Interviewer: The target is cyanate hydratase from Synechococcus sp.: MTSAITEQLLKAKKAKGITFTELEQLLGRDEVWIASVFYRQSTASPEEAEKLLTALGLDLALADELTTPPVKGCLEPVIPTDPLIYRFYEIMQVYGLPLKDVIQEKFGDGIMSAIDFTLDVDKVEDPKGDRVKVTMCGKFLAYKKW

The starting antibody Fv, numbered sequentially along each chain, is: VH: QVQLQESGPGLVKPSETLSLTCTVSGFSIKNHNWHWVRQAPGKGLEWLGVIISQRNKIYNTPFTSRLTISVDTSKNQFSLKLSSVTAADTAVYYCARDRIFYLDHWGQGTLVTVSS VL: EIVLTQSPDFQSVTPKEKVTITCRASQSIGKNLHWYQQKPDQSPKLLIKHAKTLESGIPSRFSGSGSGTDFTLTINSLEAEDAATYYCQQGESSRLTFGQGTKLEIK

Modelled complex:
């Protein structure tokens, strides 16, 4: 589920050989967040949109779309078939209930925010094979009583 | 390998138009943004402007009325025109390739002298 | 306009010594500060991008540091071939600006 602007952004990025890590240096935002702008899951400010589009050599008229809040949720509501994405789905299938139990034991009845939230990806070098490290940190939001 | 070469007349009369061309080899001009920078004798570097993907142009404010940057994709070249020149426009002119608002490849430079 | 001020304007230095050049921006530019070397009668050459990252092929005796408004280029153990003028350049805006330059000469 990719929009026309997502395809334009990705094509320009590839043509220029620019990485998300390099865009992080330009914009001062985390590379995963910048990727989420590309996939229309986050909204850029007018300044961020102008910098991004200029760096990618794209029409500045596209800023109108990048600065408009998108519809969130770009995956189909089915089990993902991409092997990398599926492994995150499988982690929740296996460990979701243990995670919920441990989190609520520490914090009480509530959820971890995906709004007041950060998501970071790192490479952990290992002689036996490099590891993907995903760090999620979100505000705990207790359910209110009424 | 990306190589850039400036060319054009080395002498221009006052009030006339300075015109330079940068020939890009080893790389398609379509895939990057392209800058002009100049350096008056004994002075520092002065950014003139950029052409973004063949169309959008951003010029340094003092040059907005006199400067035109254009692209000829069929020749893999981009060009500079600076109108109404004076002795103050005497400088070495460089073309350069943009990455993320830094210049990773520069031409050799060409001296343009504005004199009667 | 983002103004970059380099210090010093000129420095006469002895080989093998450590050299430090500073660049101060008139407003925060994050890490969007780049350094160039220009030898006499040559075009500028990119040394350091994004304040700290060495360009491919640049000797490890060159290093950069800083963020925000204050940036430093360091040459550890100066060599004779390092005699040149050094420029900082900001890329926070698509309207680039350069510092005034720092000329290094060998004693």

Designer: Every structure and every effect on binding here is a computer prediction, not a measurement.

Interviewer: What does heavy-chain N33→Y, in CDR-H1, do?

Designer: It ranks far lower than the starting parent. The asparagine hydrogen-bonds to the backbone of target T54, and a bulky ring may not fit there. The mutant cannot be placed reliably, so that is only an inference.

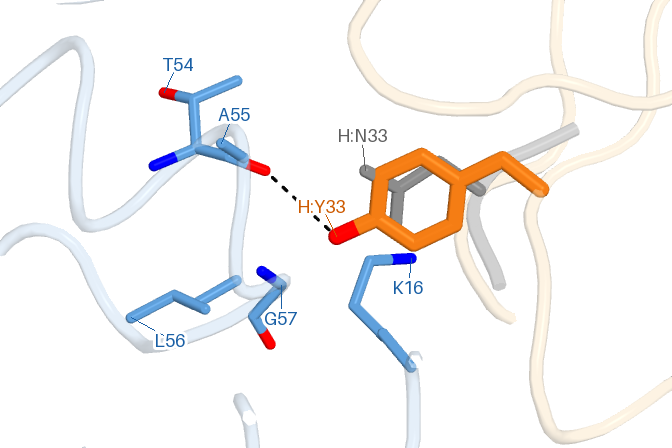
Heavy-chain N33→Y near target K16 and T54, with the old side chain gray, the new one orange and target residues blue. These views use one predicted model apiece and draw its polar contacts as dashes; a bond that most other predictions lack is treated as absent in the text.

Interviewer: And light-chain N32→I, in CDR-L1?

Designer: That is predicted to be strongly deleterious. No trustworthy pose emerges, but isoleucine's side chain cannot make the hydrogen bond that asparagine forms with the backbone of target L26.

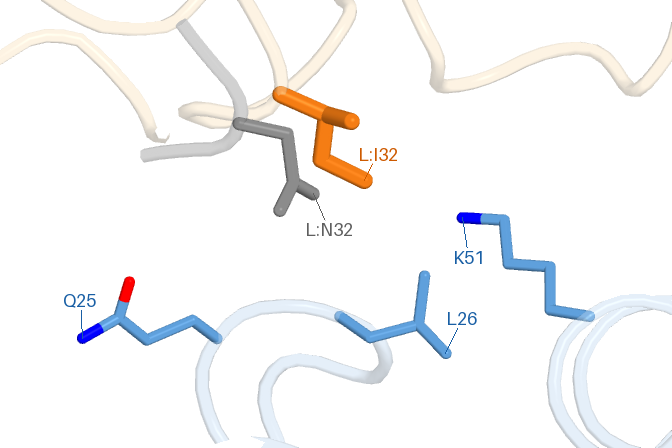
Light-chain N32→I beside target Q25, L26 and K51.

Interviewer: What about heavy-chain H32→N in CDR-H1 together with S53→N in CDR-H2?

Designer: The pair comes out slightly behind. Heavy-chain position 32 only grazes target K16 either way, while position 53 shifts its hydrogen bond from the backbone of target G57 to that of L58. Heavy-chain F101 also trades target A55 for K51. The small loss cannot be assigned to either mutation alone.

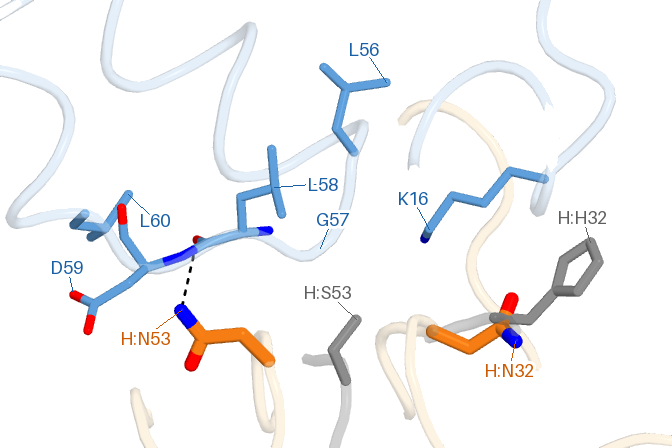
Heavy-chain H32→N and S53→N with target K16, G57 and L58.

Interviewer: How does light-chain N32→D fare?

Designer: It ranks far below the parent, with no dependable pose. Aspartate is about the size of asparagine but charged, and it lacks the amide that can donate a hydrogen bond to the backbone of target L26. Shape alone seems insufficient.

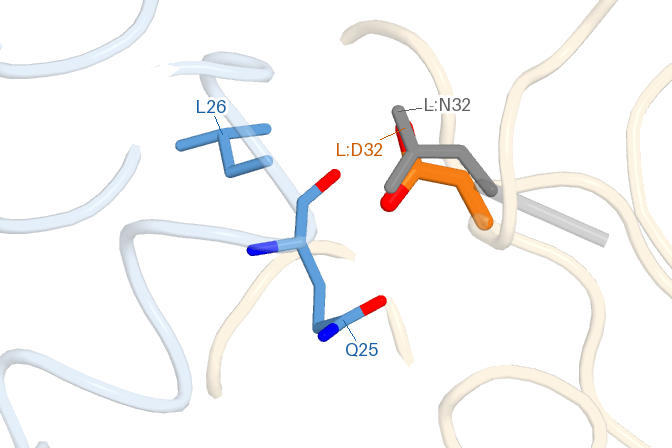
Light-chain N32→D next to target Q25 and L26.

Interviewer: And heavy-chain H32→D?

Designer: It is predicted to be neutral, so the parent stays. Aspartate forms a salt bridge with target K16, but heavy-chain R99 loses its bond to the backbone of target G17, and some packing shifts. The gains and losses may cancel.

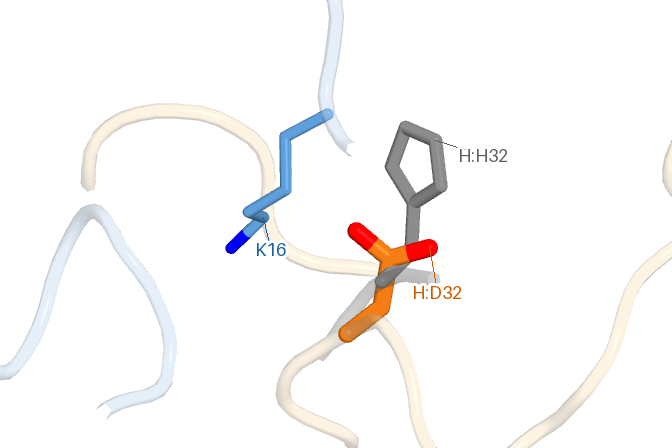
Heavy-chain H32→D beside target K16.

Interviewer: What happens with light-chain N32→W?

Designer: This design falls far behind in the prediction, and its placement is uncertain. The large indole probably cannot reproduce asparagine's bond to target L26. Since isoleucine and aspartate also do badly, the position seems to need a small neutral donor.

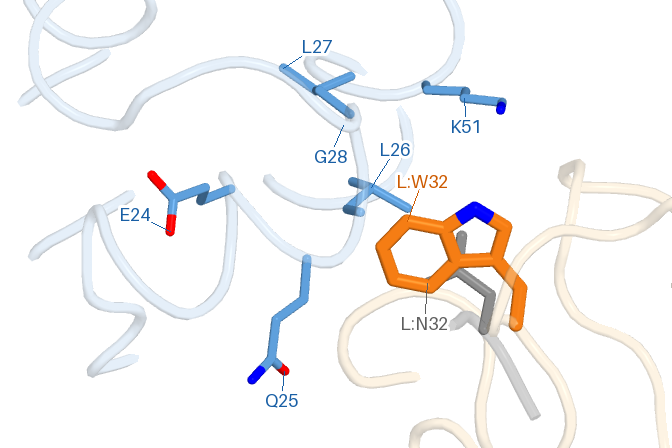
Light-chain N32→W among target Q25, L26, G28 and K51.

Interviewer: What about heavy-chain N33→Q combined with R99→H in CDR-H3?

Designer: That ranks higher and becomes the parent. Heavy-chain Q33 hydrogen-bonds to target K16 instead of the T54 backbone. At heavy-chain position 99, arginine's salt bridge to target E22 and its bonds to the K16 and G17 backbone give way to a histidine hydrogen bond with E22. Heavy-chain D98 gains a salt bridge to target K16, and heavy-chain N31 settles against target A15. Better pairing of the lysine's charge may explain the gain, but the credit belongs to the mutations jointly.

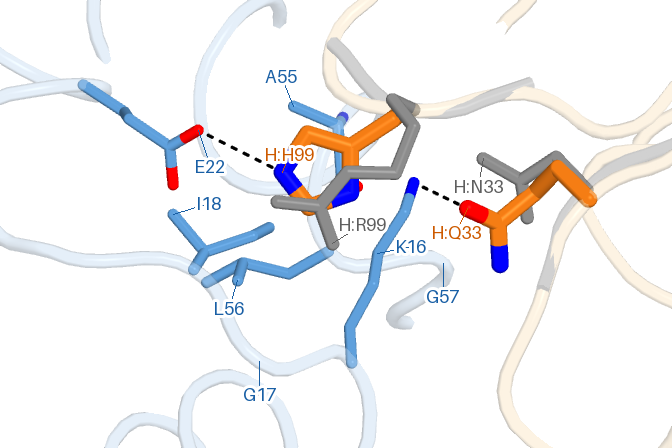
Heavy-chain N33→Q and R99→H with target K16, G17 and E22.

Interviewer: On that parent, what does heavy-chain H32→W do?

Designer: It ranks about level and is not kept. Histidine already rests against target K16 in this parent. Tryptophan does too, and adds a hydrogen bond to the backbone of target A15, while heavy-chain N31 loses its packing there. The position appears tolerant.

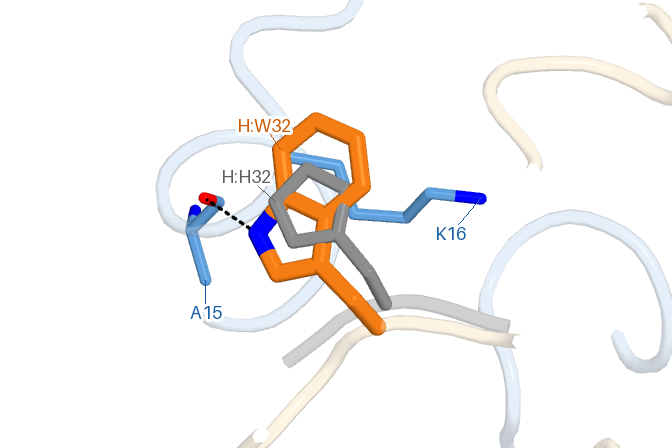
Heavy-chain H32→W beside target A15 and K16.

Interviewer: And heavy-chain I52→T in CDR-H2 with F101→L in CDR-H3?

Designer: Together they are predicted to be highly deleterious. In the parent, the isoleucine lies against target T54 and G57, and the phenylalanine covers target L26, T54 and A55. Both smaller replacements hardly reach that surface. Heavy-chain Q33 also leaves target K16 for backbone bonds around T54. Lost hydrophobic packing is a likely cause, though the two effects cannot be separated.

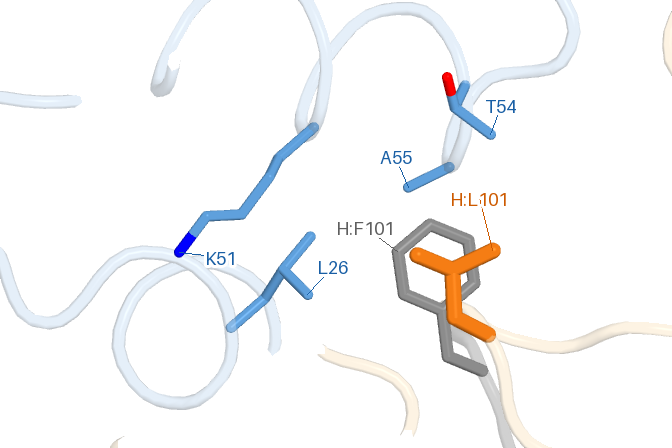
Heavy-chain F101→L with target L26, K51, T54 and A55.

Interviewer: How about heavy-chain I100→V, in CDR-H3?

Designer: The prediction is essentially unchanged, and isoleucine stays. Valine loses contact with target E22 but still meets the hydrophobic I18 and L26, which may be what matters. Light-chain N32 loses its bond to target L26 here without an evident penalty, so that bond alone may not explain why it is so hard to replace.

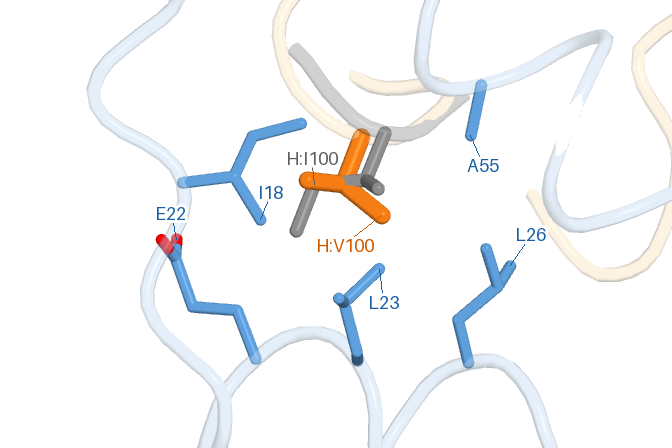
Heavy-chain I100→V near target I18, E22 and L26.

Interviewer: What comes of heavy-chain D98→E in CDR-H3 plus light-chain H50→D in CDR-L2?

Designer: The design ranks much lower. The longer glutamate loses the salt bridge to target K16 despite keeping the charge. Light-chain D50 still touches target Q25, but brings a negative charge toward target E22, and light-chain N32 loses its hydrogen bond. Either mutation, or both, could be responsible.

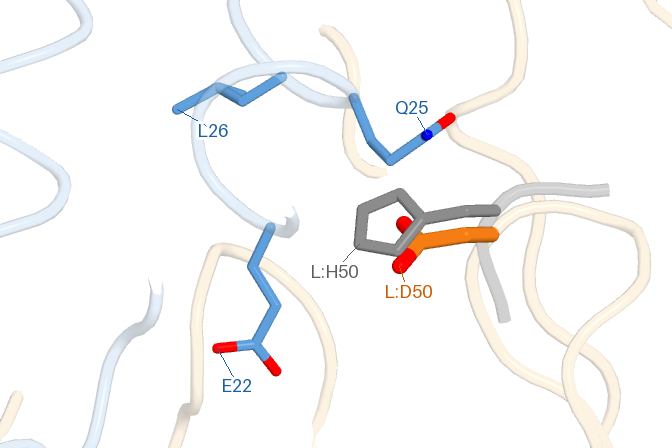
Light-chain H50→D with target E22, Q25 and L26.

Interviewer: And heavy-chain N31→D, in CDR-H1?

Designer: It comes out even and is not carried forward. Aspartate stays against target A15 and adds a backbone hydrogen bond with K16. Meanwhile heavy-chain Q33 and D98 lose their polar contacts with that lysine, and heavy-chain Y102 bonds to target E22. It looks like an exchange of comparable contacts.

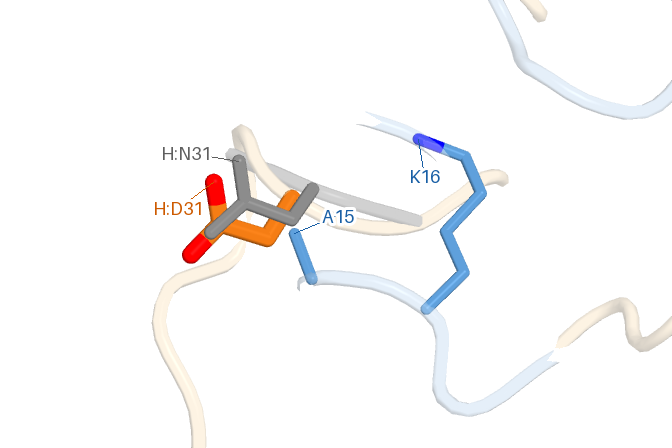
Heavy-chain N31→D beside target A15 and K16.

Interviewer: What does heavy-chain N56→R, in CDR-H2, do?

Designer: It is predicted to be slightly beneficial and joins the parent. Asparagine only brushes target T54 and L60. The longer, positive arginine lies against both, hydrogen-bonds to T54 and forms a salt bridge with target E50. Reach and complementary charge plausibly supply the modest gain.

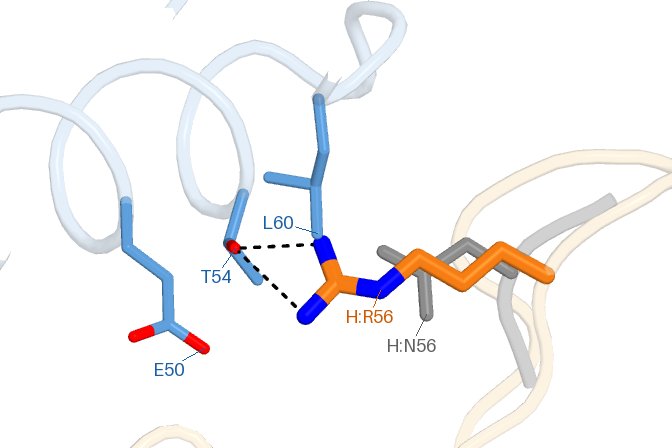
Heavy-chain N56→R with target E50, T54 and L60.

Interviewer: How does light-chain H50→S compare?

Designer: It comes out ahead in the prediction and is carried forward. Serine contacts target Q25 just as histidine does, and heavy-chain H99 gains packing against target E22. A small uncharged residue may let its neighbors settle, but the contacts explain little of this result.

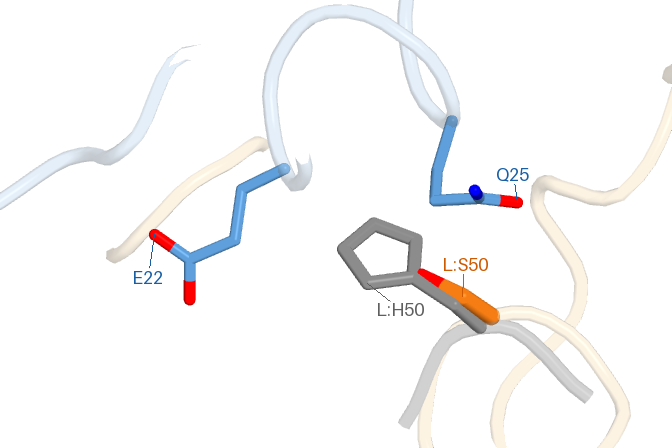
Light-chain H50→S near target E22 and Q25.

Interviewer: And heavy-chain H99→Y?

Designer: That ranks lower, so histidine stays. Tyrosine keeps the contacts with target K16, I18 and E22 and adds a hydrogen bond to the G17 backbone, while light-chain N32 loses its packing against target L26. These changes do not clearly account for the drop.

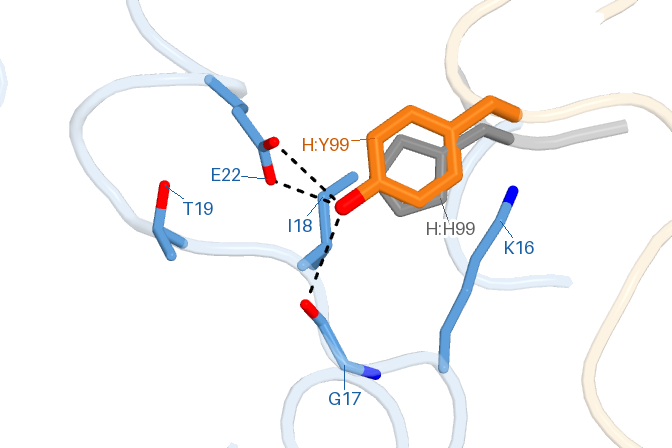
Heavy-chain H99→Y among target K16, G17, I18 and E22.

Interviewer: Which design is best overall?

Designer: The one carrying heavy-chain N33→Q, N56→R and R99→H with light-chain H50→S. It ranks far higher than the start, and its interface is predicted with moderate confidence.

Its sequence is: VH: QVQLQESGPGLVKPSETLSLTCTVSGFSIKNHQWHWVRQAPGKGLEWLGVIISQRRKIYNTPFTSRLTISVDTSKNQFSLKLSSVTAADTAVYYCARDHIFYLDHWGQGTLVTVSS VL: EIVLTQSPDFQSVTPKEKVTITCRASQSIGKNLHWYQQKPDQSPKLLIKSAKTLESGIPSRFSGSGSGTDFTLTINSLEAEDAATYYCQQGESSRLTFGQGTKLEIK

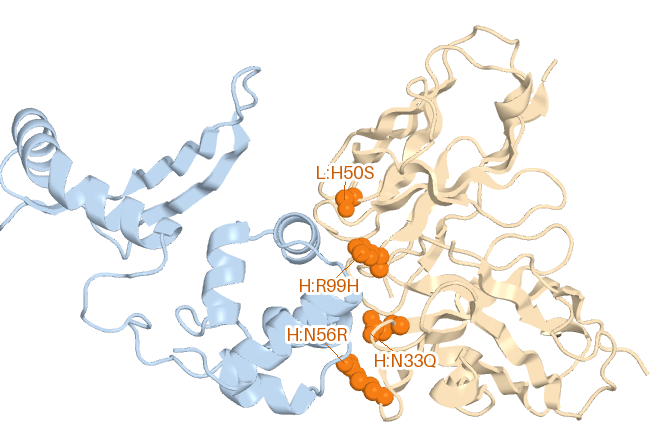
The whole final complex, with the target pale blue, the binder pale orange and side chains that differ from the start as orange spheres.

Interviewer: So what does this target want from a binder?

Designer: The predictions favor a hydrophobic center with well-matched polar residues around it. Heavy-chain I52, I100 and the aromatic F101 cover target I18, L26, T54, A55 and G57, with valine tolerated in place of I100. In the best design, heavy-chain Q33 and D98 give target K16 an amide and a short acid, while heavy-chain H99 hydrogen-bonds to target E22. A long positive side chain at heavy-chain 56 reaches target E50 and helps slightly. Light-chain 32 favors asparagine against target L26, light-chain 50 favors a small neutral serine beside target Q25, and light-chain E92 keeps a salt bridge with target K51.

The predictions argue against replacing light-chain N32 and against tyrosine at heavy-chain 33 or 99. They also disfavor shrinking heavy-chain I52 and F101 together, or combining a longer acid at heavy-chain 98 with an acid at light-chain 50. Added polar contacts at heavy-chain 31 and 32 bring no predicted gain, so a new bond should be weighed against what shifts elsewhere in the interface.